# Side-chain swaps in a nanobody against a ToxN/AbiQ family toxin

The target is a Clostridia toxin of the ToxN/AbiQ family, part of a type III toxin-antitoxin system.

Target sequence: MKIAFYNVDLDYIDYLKKFESAHRGFTRVPNVQYRSGNNKFFYGTVLNIQRIDYFVPISSKQHNREDDIQIKPKNDKYCKEYATLRFVYMLPIPHQCITMLNISEISNNIQKERVRKEFAYCWKFKT

The binder is a 125-residue nanobody (VHH), numbered sequentially along its chain.

Starting sequence: QVQLVESGGGSVQAGGSLRLSCAASGTTSSIFSMGWFRQAPGKEREGVAALEVKDGDTYYADSVKGRFTVSLDNAKNTVYLQMNSLKPEDTALYYCAAELPKPGIPPITGEFDYWGQGTQVTVSA

Co-folded model of the target and the binder:
């Protein structure tokens, strides 16, 4: 799998949530939709175990665990509004359930440029 | 080592409220999450609620959403479970549990590492 941003199949996420809830009682599989209805992106692949690829959710919330990576805008070290790669919540995702995000097809130019900068930042942490 | 001590259990009528407490002691600075589990007679233990210590994210079983609230007092290293609108089906032995961080292991496969002795909750019709 190419290192990129990805969209995930929502039915697969629902399957994982139900599977974890049945075995644990609650689920820690992250919500992959914002309140606006837009989907969160995943970064990957960051890990391959026994031919299963793992992908890391991108959160719009600020988090600072030791294994989080803050996606800060270039040249703005004081920015408090950054996205976060949440490695602790990485998920195993089959290739049929994931689709590469085409950044060039984003219609909002301001959002497109932000996503390009975020991807360039994440590229520095490729595993 | 982490020790967990639950308190606040008791008997209450349906529709009532209880607040459980779980005091953590020992090497508590590295705890990733704390949670509540319950076991009714003849049933498997099930997760009820959990809280990530640093970020405050919370997780609930579907059967308790909207009725139960998990919260943390960092100064006291104490996690709480506020249980409202209690039902007879909530009758169980309630355990506090703590999870250490496990870098490189996704939370879907993670296990809770330390367990309390449990506190009984009984809800009468």
């Amino acid at each position: 799998m190419k290192i990129a941003f990805y969209n995930v199949d929502l039915d697969y996420i629902d399957y994982l949530k139900k599977f974890e809830s049945a075995h644990r009682g609650f689920t820690r599989v992250p919500n992959v939709q914002y309140r606006s209805g837009n989907n969160k992106f995943f970064y990957g692949t960051v890990l391959n175990i026994q031919r299963i690829d793992y992908f890391v959710p991108i959160s719009s919330k600020q988090h600072n665990r030791e294994d989080d990576i803050q996606i800060k805008p270039k040249n703005d070290k004081y920015c408090k509004e950054y996205a976060t790669l949440r490695f602790v919540y990485m998920l195993p995702i089959p290739h049929q359930c994931i689709t590469m995000l085409n950044i060039s097809e984003i219609s909002n130019n301001i959002q497109k440029e932000r996503v390009r900068k975020e991807f360039a930042y994440c590229w520095k942490f490729k595993t | 080592q982490v020790q967990l001590v639950e308190s606040g259990g008791g008997s209450v009528q349906a529709g009532g409220s209880l607040r459980l407490s779980c005091a953590a002691s020992g090497t508590t600075s590295s705890i990733f999450s704390m949670g509540w589990f319950r076991q009714a007679p003849g049933k498997e233990r099930e997760g009820v609620a959990a809280l990530e210590v640093k970020d405050g994210d919370t997780y609930y079983a579907d059967s308790v959403k909207g009725r139960f609230t998990v919260s943390l007092d960092n100064a006291k290293n104490t996690v709480y479970l506020q249980m409202n609108s209690l039902k007879p089906e909530d009758t169980a032995l309630y355990y506090c549990a703590a999870e250490l961080p496990k870098p490189g292991i996704p939370p879907i496969t993670g296990e809770f590492d330390y367990w309390g002795q449990g506190t009984q909750v009984t809800v009468s019709a």

The site is mostly loops. It includes the target's Arg24, Phe26 and Arg28, the stretch from His63 to Arg65, and the stretch from Arg86 to Pro92. All structures and binding effects here are computed estimates, untested by experiment. Each mutant is compared with the parent sequence, the best design up to that point.

## Asp55Pro

The binder's Asp55, in CDR2, hydrogen-bonds to target His63 and forms a salt bridge with Arg86, though it lies near the like-charged Asp68. The predicted binding verdict for Asp55Pro: worsened. The parent stays.

The mutant cannot be placed reliably on the target. Proline removes the charge and restricts the backbone, and either could contribute.

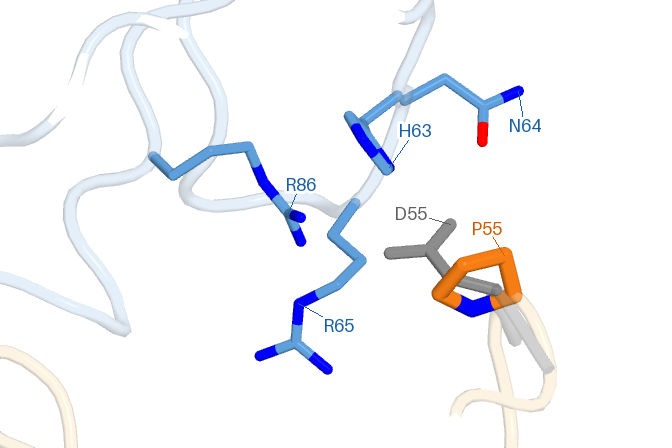
Asp55Pro with target His63, Asn64, Arg65 and Arg86; close-ups show the old side chain in gray, the new in orange and target residues in blue. Each close-up shows one of several predicted models, with close polar atoms joined by dashes; some don't hold up in repeat predictions, and the text doesn't count them.

## Thr109Phe

Thr109, in the binder's CDR3, only grazes target Arg24. The predicted effect of Thr109Phe is stronger binding, and the swap is carried forward.

The phenyl ring rests against target Pro92, while binder Glu52 gains a salt bridge with Arg65. A large nonpolar side chain probably covers surface that threonine cannot reach.

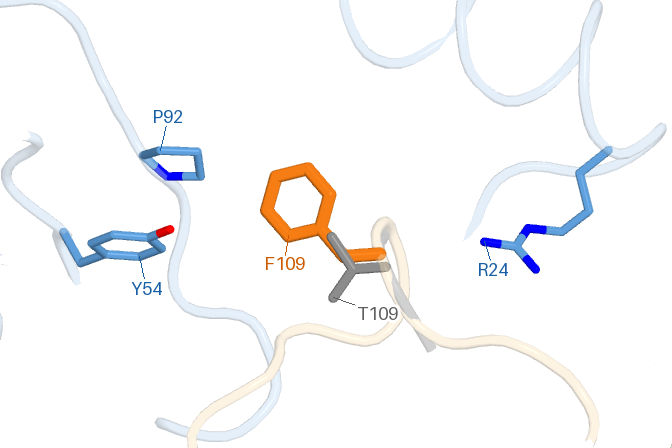
Thr109Phe with target Arg24, Tyr54 and Pro92.

## Glu52Asp

Binder Glu52, in CDR2, pairs with target Arg65 and hydrogen-bonds to Tyr89. Predicted affinity after Glu52Asp stands above the parent's, so Asp52 is kept.

The shorter acid retains the salt bridge. Binder Asp57 takes over the hydrogen bond to Tyr89, and Tyr59 settles against that ring, although Ser33 loses its bond to target Arg28. Shortening the side chain may let CDR2 fit more closely around Tyr89.

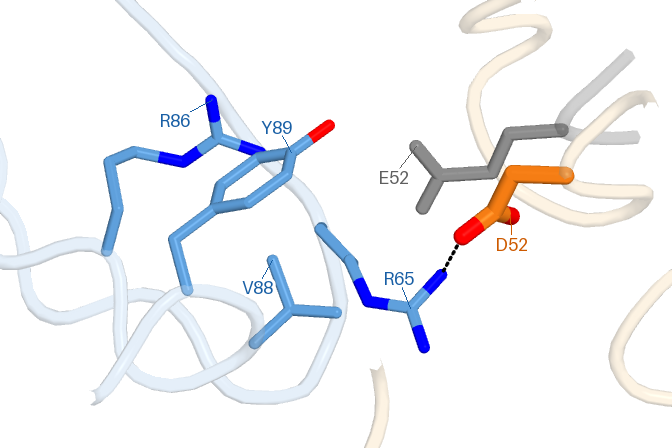
Glu52Asp with target Arg65, Arg86, Val88 and Tyr89.

## Asp55Glu

Binder Asp55 now lies against target Arg65 and bridges to Arg86. For modeled binding, Asp55Glu is about neutral, and the parent stays.

Glutamate forms salt bridges with both arginines but also approaches target Asp68, and binder Tyr59 loses its packing against Tyr89. The added attraction and these costs may cancel.

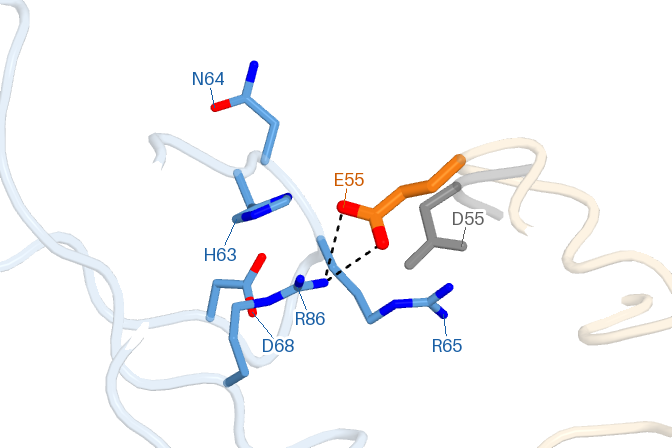
Asp55Glu with target His63, Asn64, Arg65, Asp68 and Arg86.

## Asp57Tyr

Asp57, in the binder's CDR2, hydrogen-bonds to target Tyr89. Against the parent, the Asp57Tyr mutant is predicted to bind worse and is set aside.

Tyrosine lies against Tyr89 and hydrogen-bonds to His63. However, binder Tyr59 loses its packing with Tyr89, and Ile108 loses contacts with Arg28 and Val88. The ring may disturb its neighbors, and it also removes an acid from a basic region.

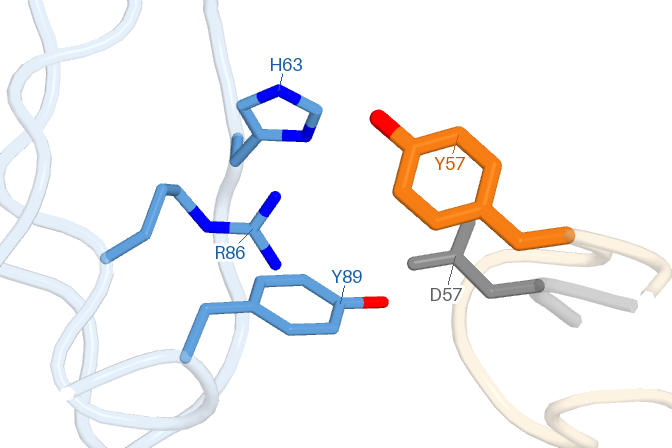
Asp57Tyr with target His63, Arg86 and Tyr89.

## Phe109Met

Binder Phe109 sits against target Val29, Leu91 and Pro92 in the current parent. Phe109Met is expected to lower affinity, so phenylalanine stays.

Methionine only brushes Arg24 and Tyr54, and neighboring binder Ile108 loses its hold on Arg28 and Val88. Hydrophobicity alone seems insufficient: a broad, rigid ring probably suits this patch better than a flexible chain.

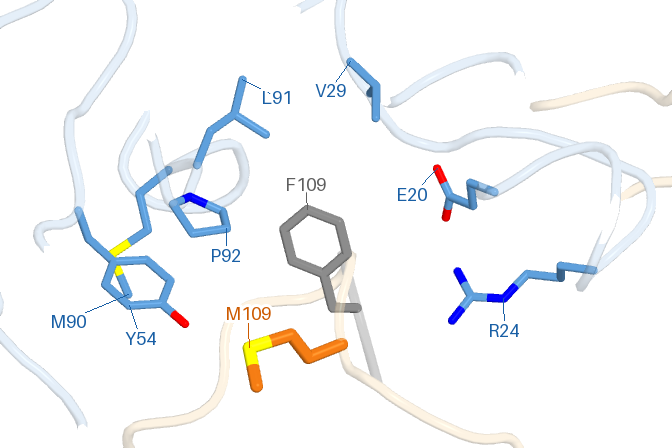
Phe109Met with target Glu20, Arg24, Val29, Tyr54, Met90, Leu91 and Pro92.

## Glu99Asp and Ile108Gly

Both swaps fall in the binder's CDR3. Glu99 forms a salt bridge with target Arg28. Ile108 contacts Arg28, Val29, Val88 and Tyr89, and its backbone hydrogen-bonds to Arg24 and Arg28. The computed binding verdict for the pair: greatly worsened. Neither is kept.

No dependable bound arrangement emerges. Aspartate may fall short of Arg28, while glycine removes a hydrophobic side chain and loosens the loop. Their effects cannot be separated.

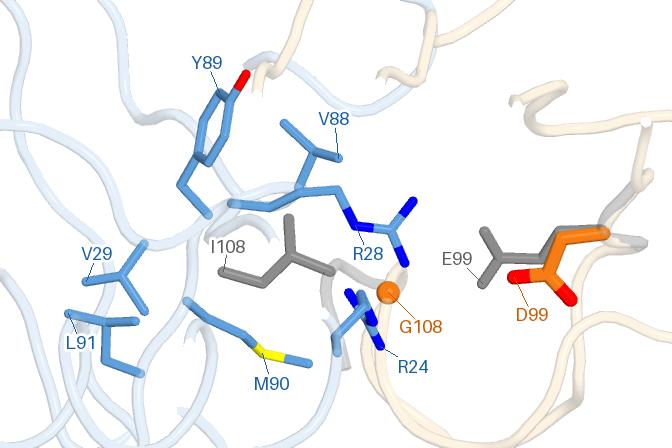
Glu99Asp and Ile108Gly laid onto the earlier design's pose, with target Arg24, Arg28, Val29, Val88, Tyr89, Met90 and Leu91.

## Ala50Trp and Tyr59Glu

In the binder's CDR2, Ala50 touches target Phe26, while Tyr59 lies against Phe26, Arg28 and Tyr89 and hydrogen-bonds to the last. The expected effect of these swaps is weaker binding, and the parent stays.

Trp50 reaches Phe26, Arg28 and Tyr89, but Glu59 makes only glancing contact with Phe26 and Thr27. Binder Asp52 trades its Arg65 salt bridge for a hydrogen bond to Tyr89, which Asp57 loses. Crowding by tryptophan or a charge beside Phe26 could be responsible.

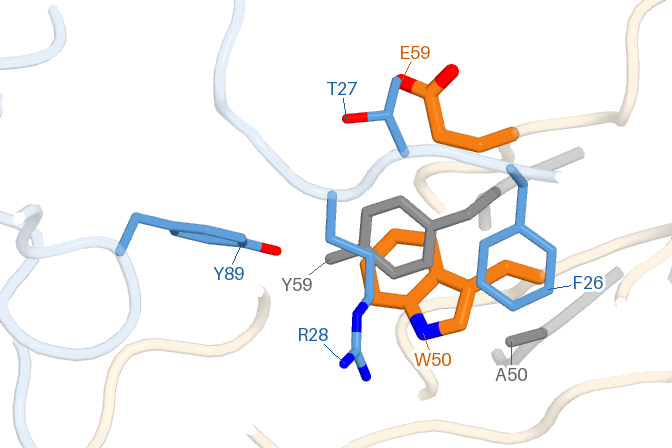
Ala50Trp and Tyr59Glu with target Phe26, Thr27, Arg28 and Tyr89.

## Asp57Asn and Gly110Thr

Binder Asp57 hydrogen-bonds to target Tyr89, and the backbone of Gly110, in CDR3, bonds to Arg24 and Arg28. Predicted affinity after both swaps stands below the parent's, so they are dropped.

Asn57 keeps the Tyr89 bond. Thr110 holds only Arg24, and binder Ile108 loses its Arg28 bond and Val88 contact. The cause could be the missing charge at 57, a branched side chain distorting CDR3, or both.

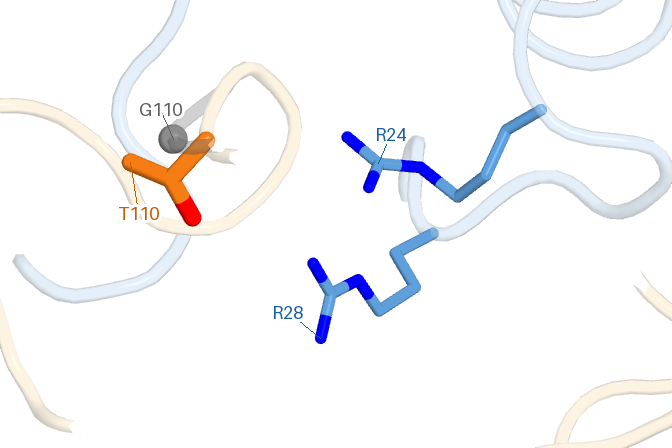
Gly110Thr with target Arg24 and Arg28.

## Tyr59Ala

Binder Tyr59 spans target Phe26, Arg28 and Tyr89. As far as predicted binding goes, Tyr59Ala is roughly neutral, and the parent keeps its tyrosine.

Alanine touches only Phe26, while binder Ser33 regains a hydrogen bond to Arg28, perhaps compensating. The ring appears dispensable despite its contacts, so its removal alone is unlikely to explain the Ala50Trp and Tyr59Glu result.

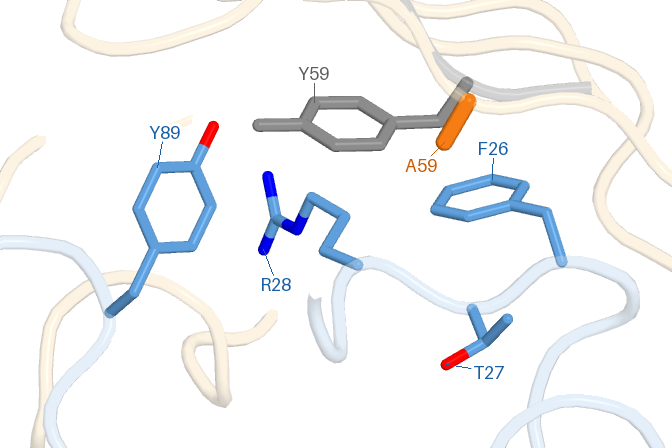
Tyr59Ala with target Phe26, Thr27, Arg28 and Tyr89.

## Phe32Asp and Pro107Tyr

Binder Phe32, in CDR1, lies against target Arg65 and Val88, and Pro107, in CDR3, touches Val88. This double mutant is predicted to bind better and becomes the parent.

Asp32 forms a salt bridge with Arg65. Tyr107 nestles against Arg28, Val88 and Tyr89, hydrogen-bonds to Arg65, and makes a backbone-to-backbone bond with Val88. Unlike proline, tyrosine has a backbone NH to donate. Nearby, binder Ile108 lets go of Arg28, and Phe109 replaces Pro106 against target Tyr54. Either swap could contribute to the gain.

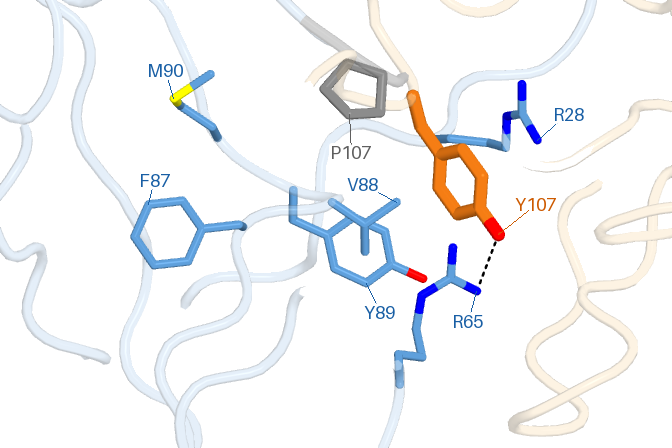
Pro107Tyr with target Arg28, Arg65, Phe87, Val88, Tyr89 and Met90.

## Tyr107Pro and Gly110Ser

Binder Tyr107 engages target Arg28, Arg65, Val88 and Tyr89, while the Gly110 backbone bonds to Arg24. Together, the swaps are expected to lower affinity, and the parent stays.

Pro107 touches Val88 and gains a backbone bond to Arg24, but tyrosine's other contacts disappear. Ser110 preserves its own Arg24 bond. The contacts suggest that the cost lies at position 107.

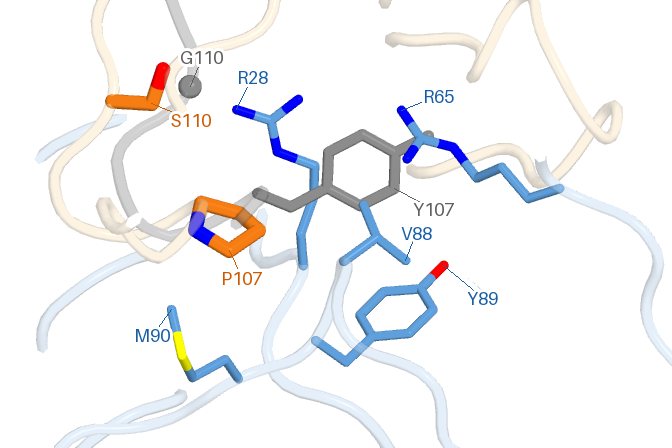
Tyr107Pro and Gly110Ser with target Arg28, Arg65, Val88, Tyr89 and Met90.

## Gly110Ser

Here only binder Gly110, with its backbone bond to target Arg24, is replaced. The predicted binding verdict for Gly110Ser: about steady. Glycine stays.

Serine keeps that bond, so a small side chain seems acceptable. This points to Tyr107Pro as the source of the preceding loss and supports a contribution from Tyr107.

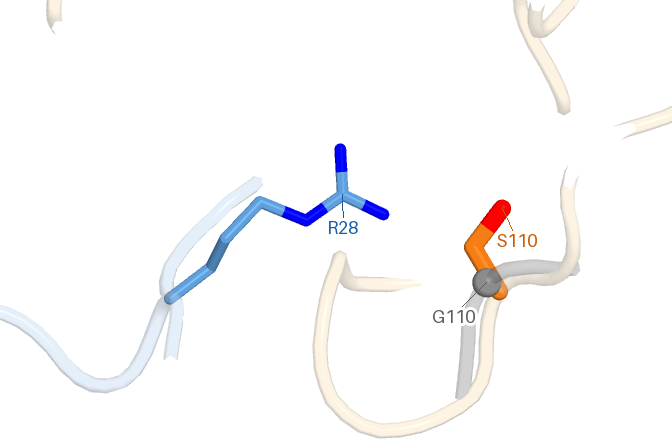
Gly110Ser with target Arg28.

## Phe112Trp

Phe112, in the binder's CDR3, rests against target Phe26 and Arg28. The predicted effect of Phe112Trp is much weaker binding, and the swap is discarded.

Tryptophan still meets Phe26 and adds a hydrogen bond to the Arg24 backbone. It loses the Arg28 contact, however, and binder Asp52 loses its salt bridge with Arg65. The larger ring may shift the whole nanobody, though the contacts only partly explain so large a drop.

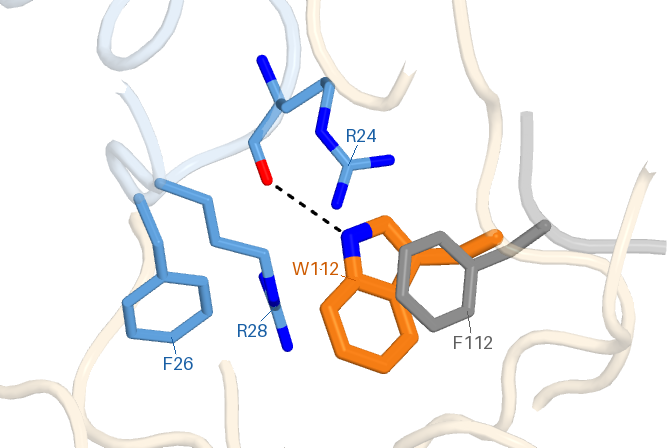
Phe112Trp with target Arg24, Phe26 and Arg28.

## Asp55Asn

Binder Asp55 hydrogen-bonds to target His63 and pairs with Arg86. Predicted affinity after Asp55Asn stands below the parent's, so aspartate stays.

Asparagine is similar in size but uncharged, and it only skims Arg65 and Arg86. With glutamate tolerated and proline unfavorable, negative charge appears to be what matters here.

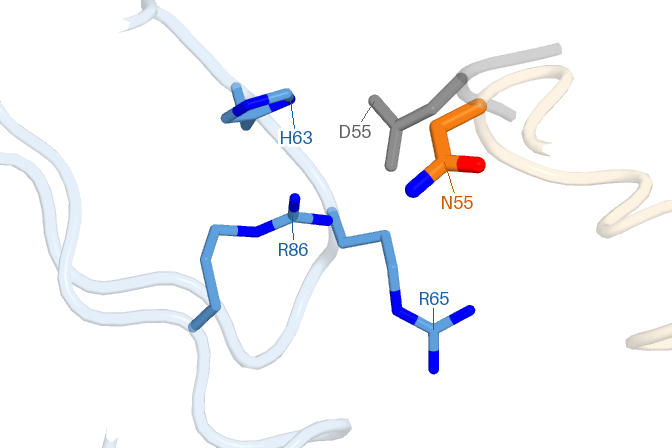
Asp55Asn with target His63, Arg65 and Arg86.

## The final design

The best design carries Phe32Asp, Glu52Asp, Pro107Tyr and Thr109Phe. It is predicted to bind far better than the starting nanobody, with a confidently modeled interface.

Final sequence: QVQLVESGGGSVQAGGSLRLSCAASGTTSSIDSMGWFRQAPGKEREGVAALDVKDGDTYYADSVKGRFTVSLDNAKNTVYLQMNSLKPEDTALYYCAAELPKPGIPYIFGEFDYWGQGTQVTVSA

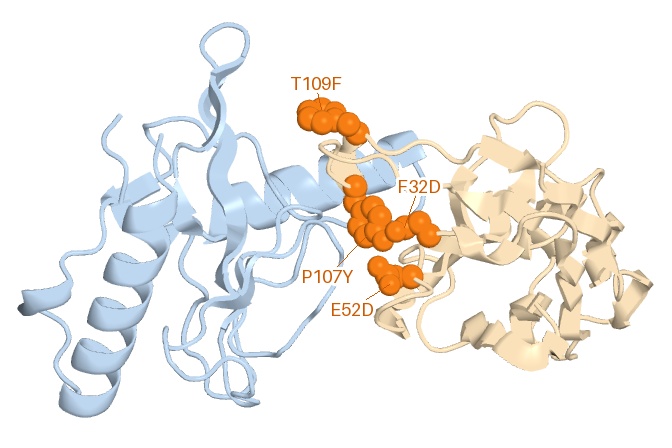
The whole final complex, with the target in pale blue, the binder in pale orange and side chains that differ from the start as orange spheres.

## What this target wants from a binder

The predictions favor acids facing the target's arginines. Binder Asp32 and Asp52 pair with Arg65, Asp55 with Arg86, and Glu99 with Arg28. Position 52 prefers the shorter acid, while 55 accepts either. The individual contributions of Asp32 and Glu99 remain unresolved.

In CDR3, the models favor tyrosine at 107, against target Val88 and Tyr89, and phenylalanine at 109, on the patch around Tyr54 and Pro92. Binder Ile108 lies against Leu91 and Pro92, and the backbones of 108 and 110 hold Arg24. Target Phe26 is surrounded by binder Phe37, Ala50, Tyr59 and Phe112. Position 59 tolerates alanine, and 110 tolerates serine.

The predictions argue against removing the charge at 55, placing tyrosine at 57 or methionine at 109, returning 107 to proline, and especially enlarging 112 to tryptophan. Shortening 99 and 108 together is also strongly disfavored, and the pairs Ala50Trp with Tyr59Glu and Asp57Asn with Gly110Thr are unfavorable. A new contact is worth weighing against those it displaces elsewhere in the interface.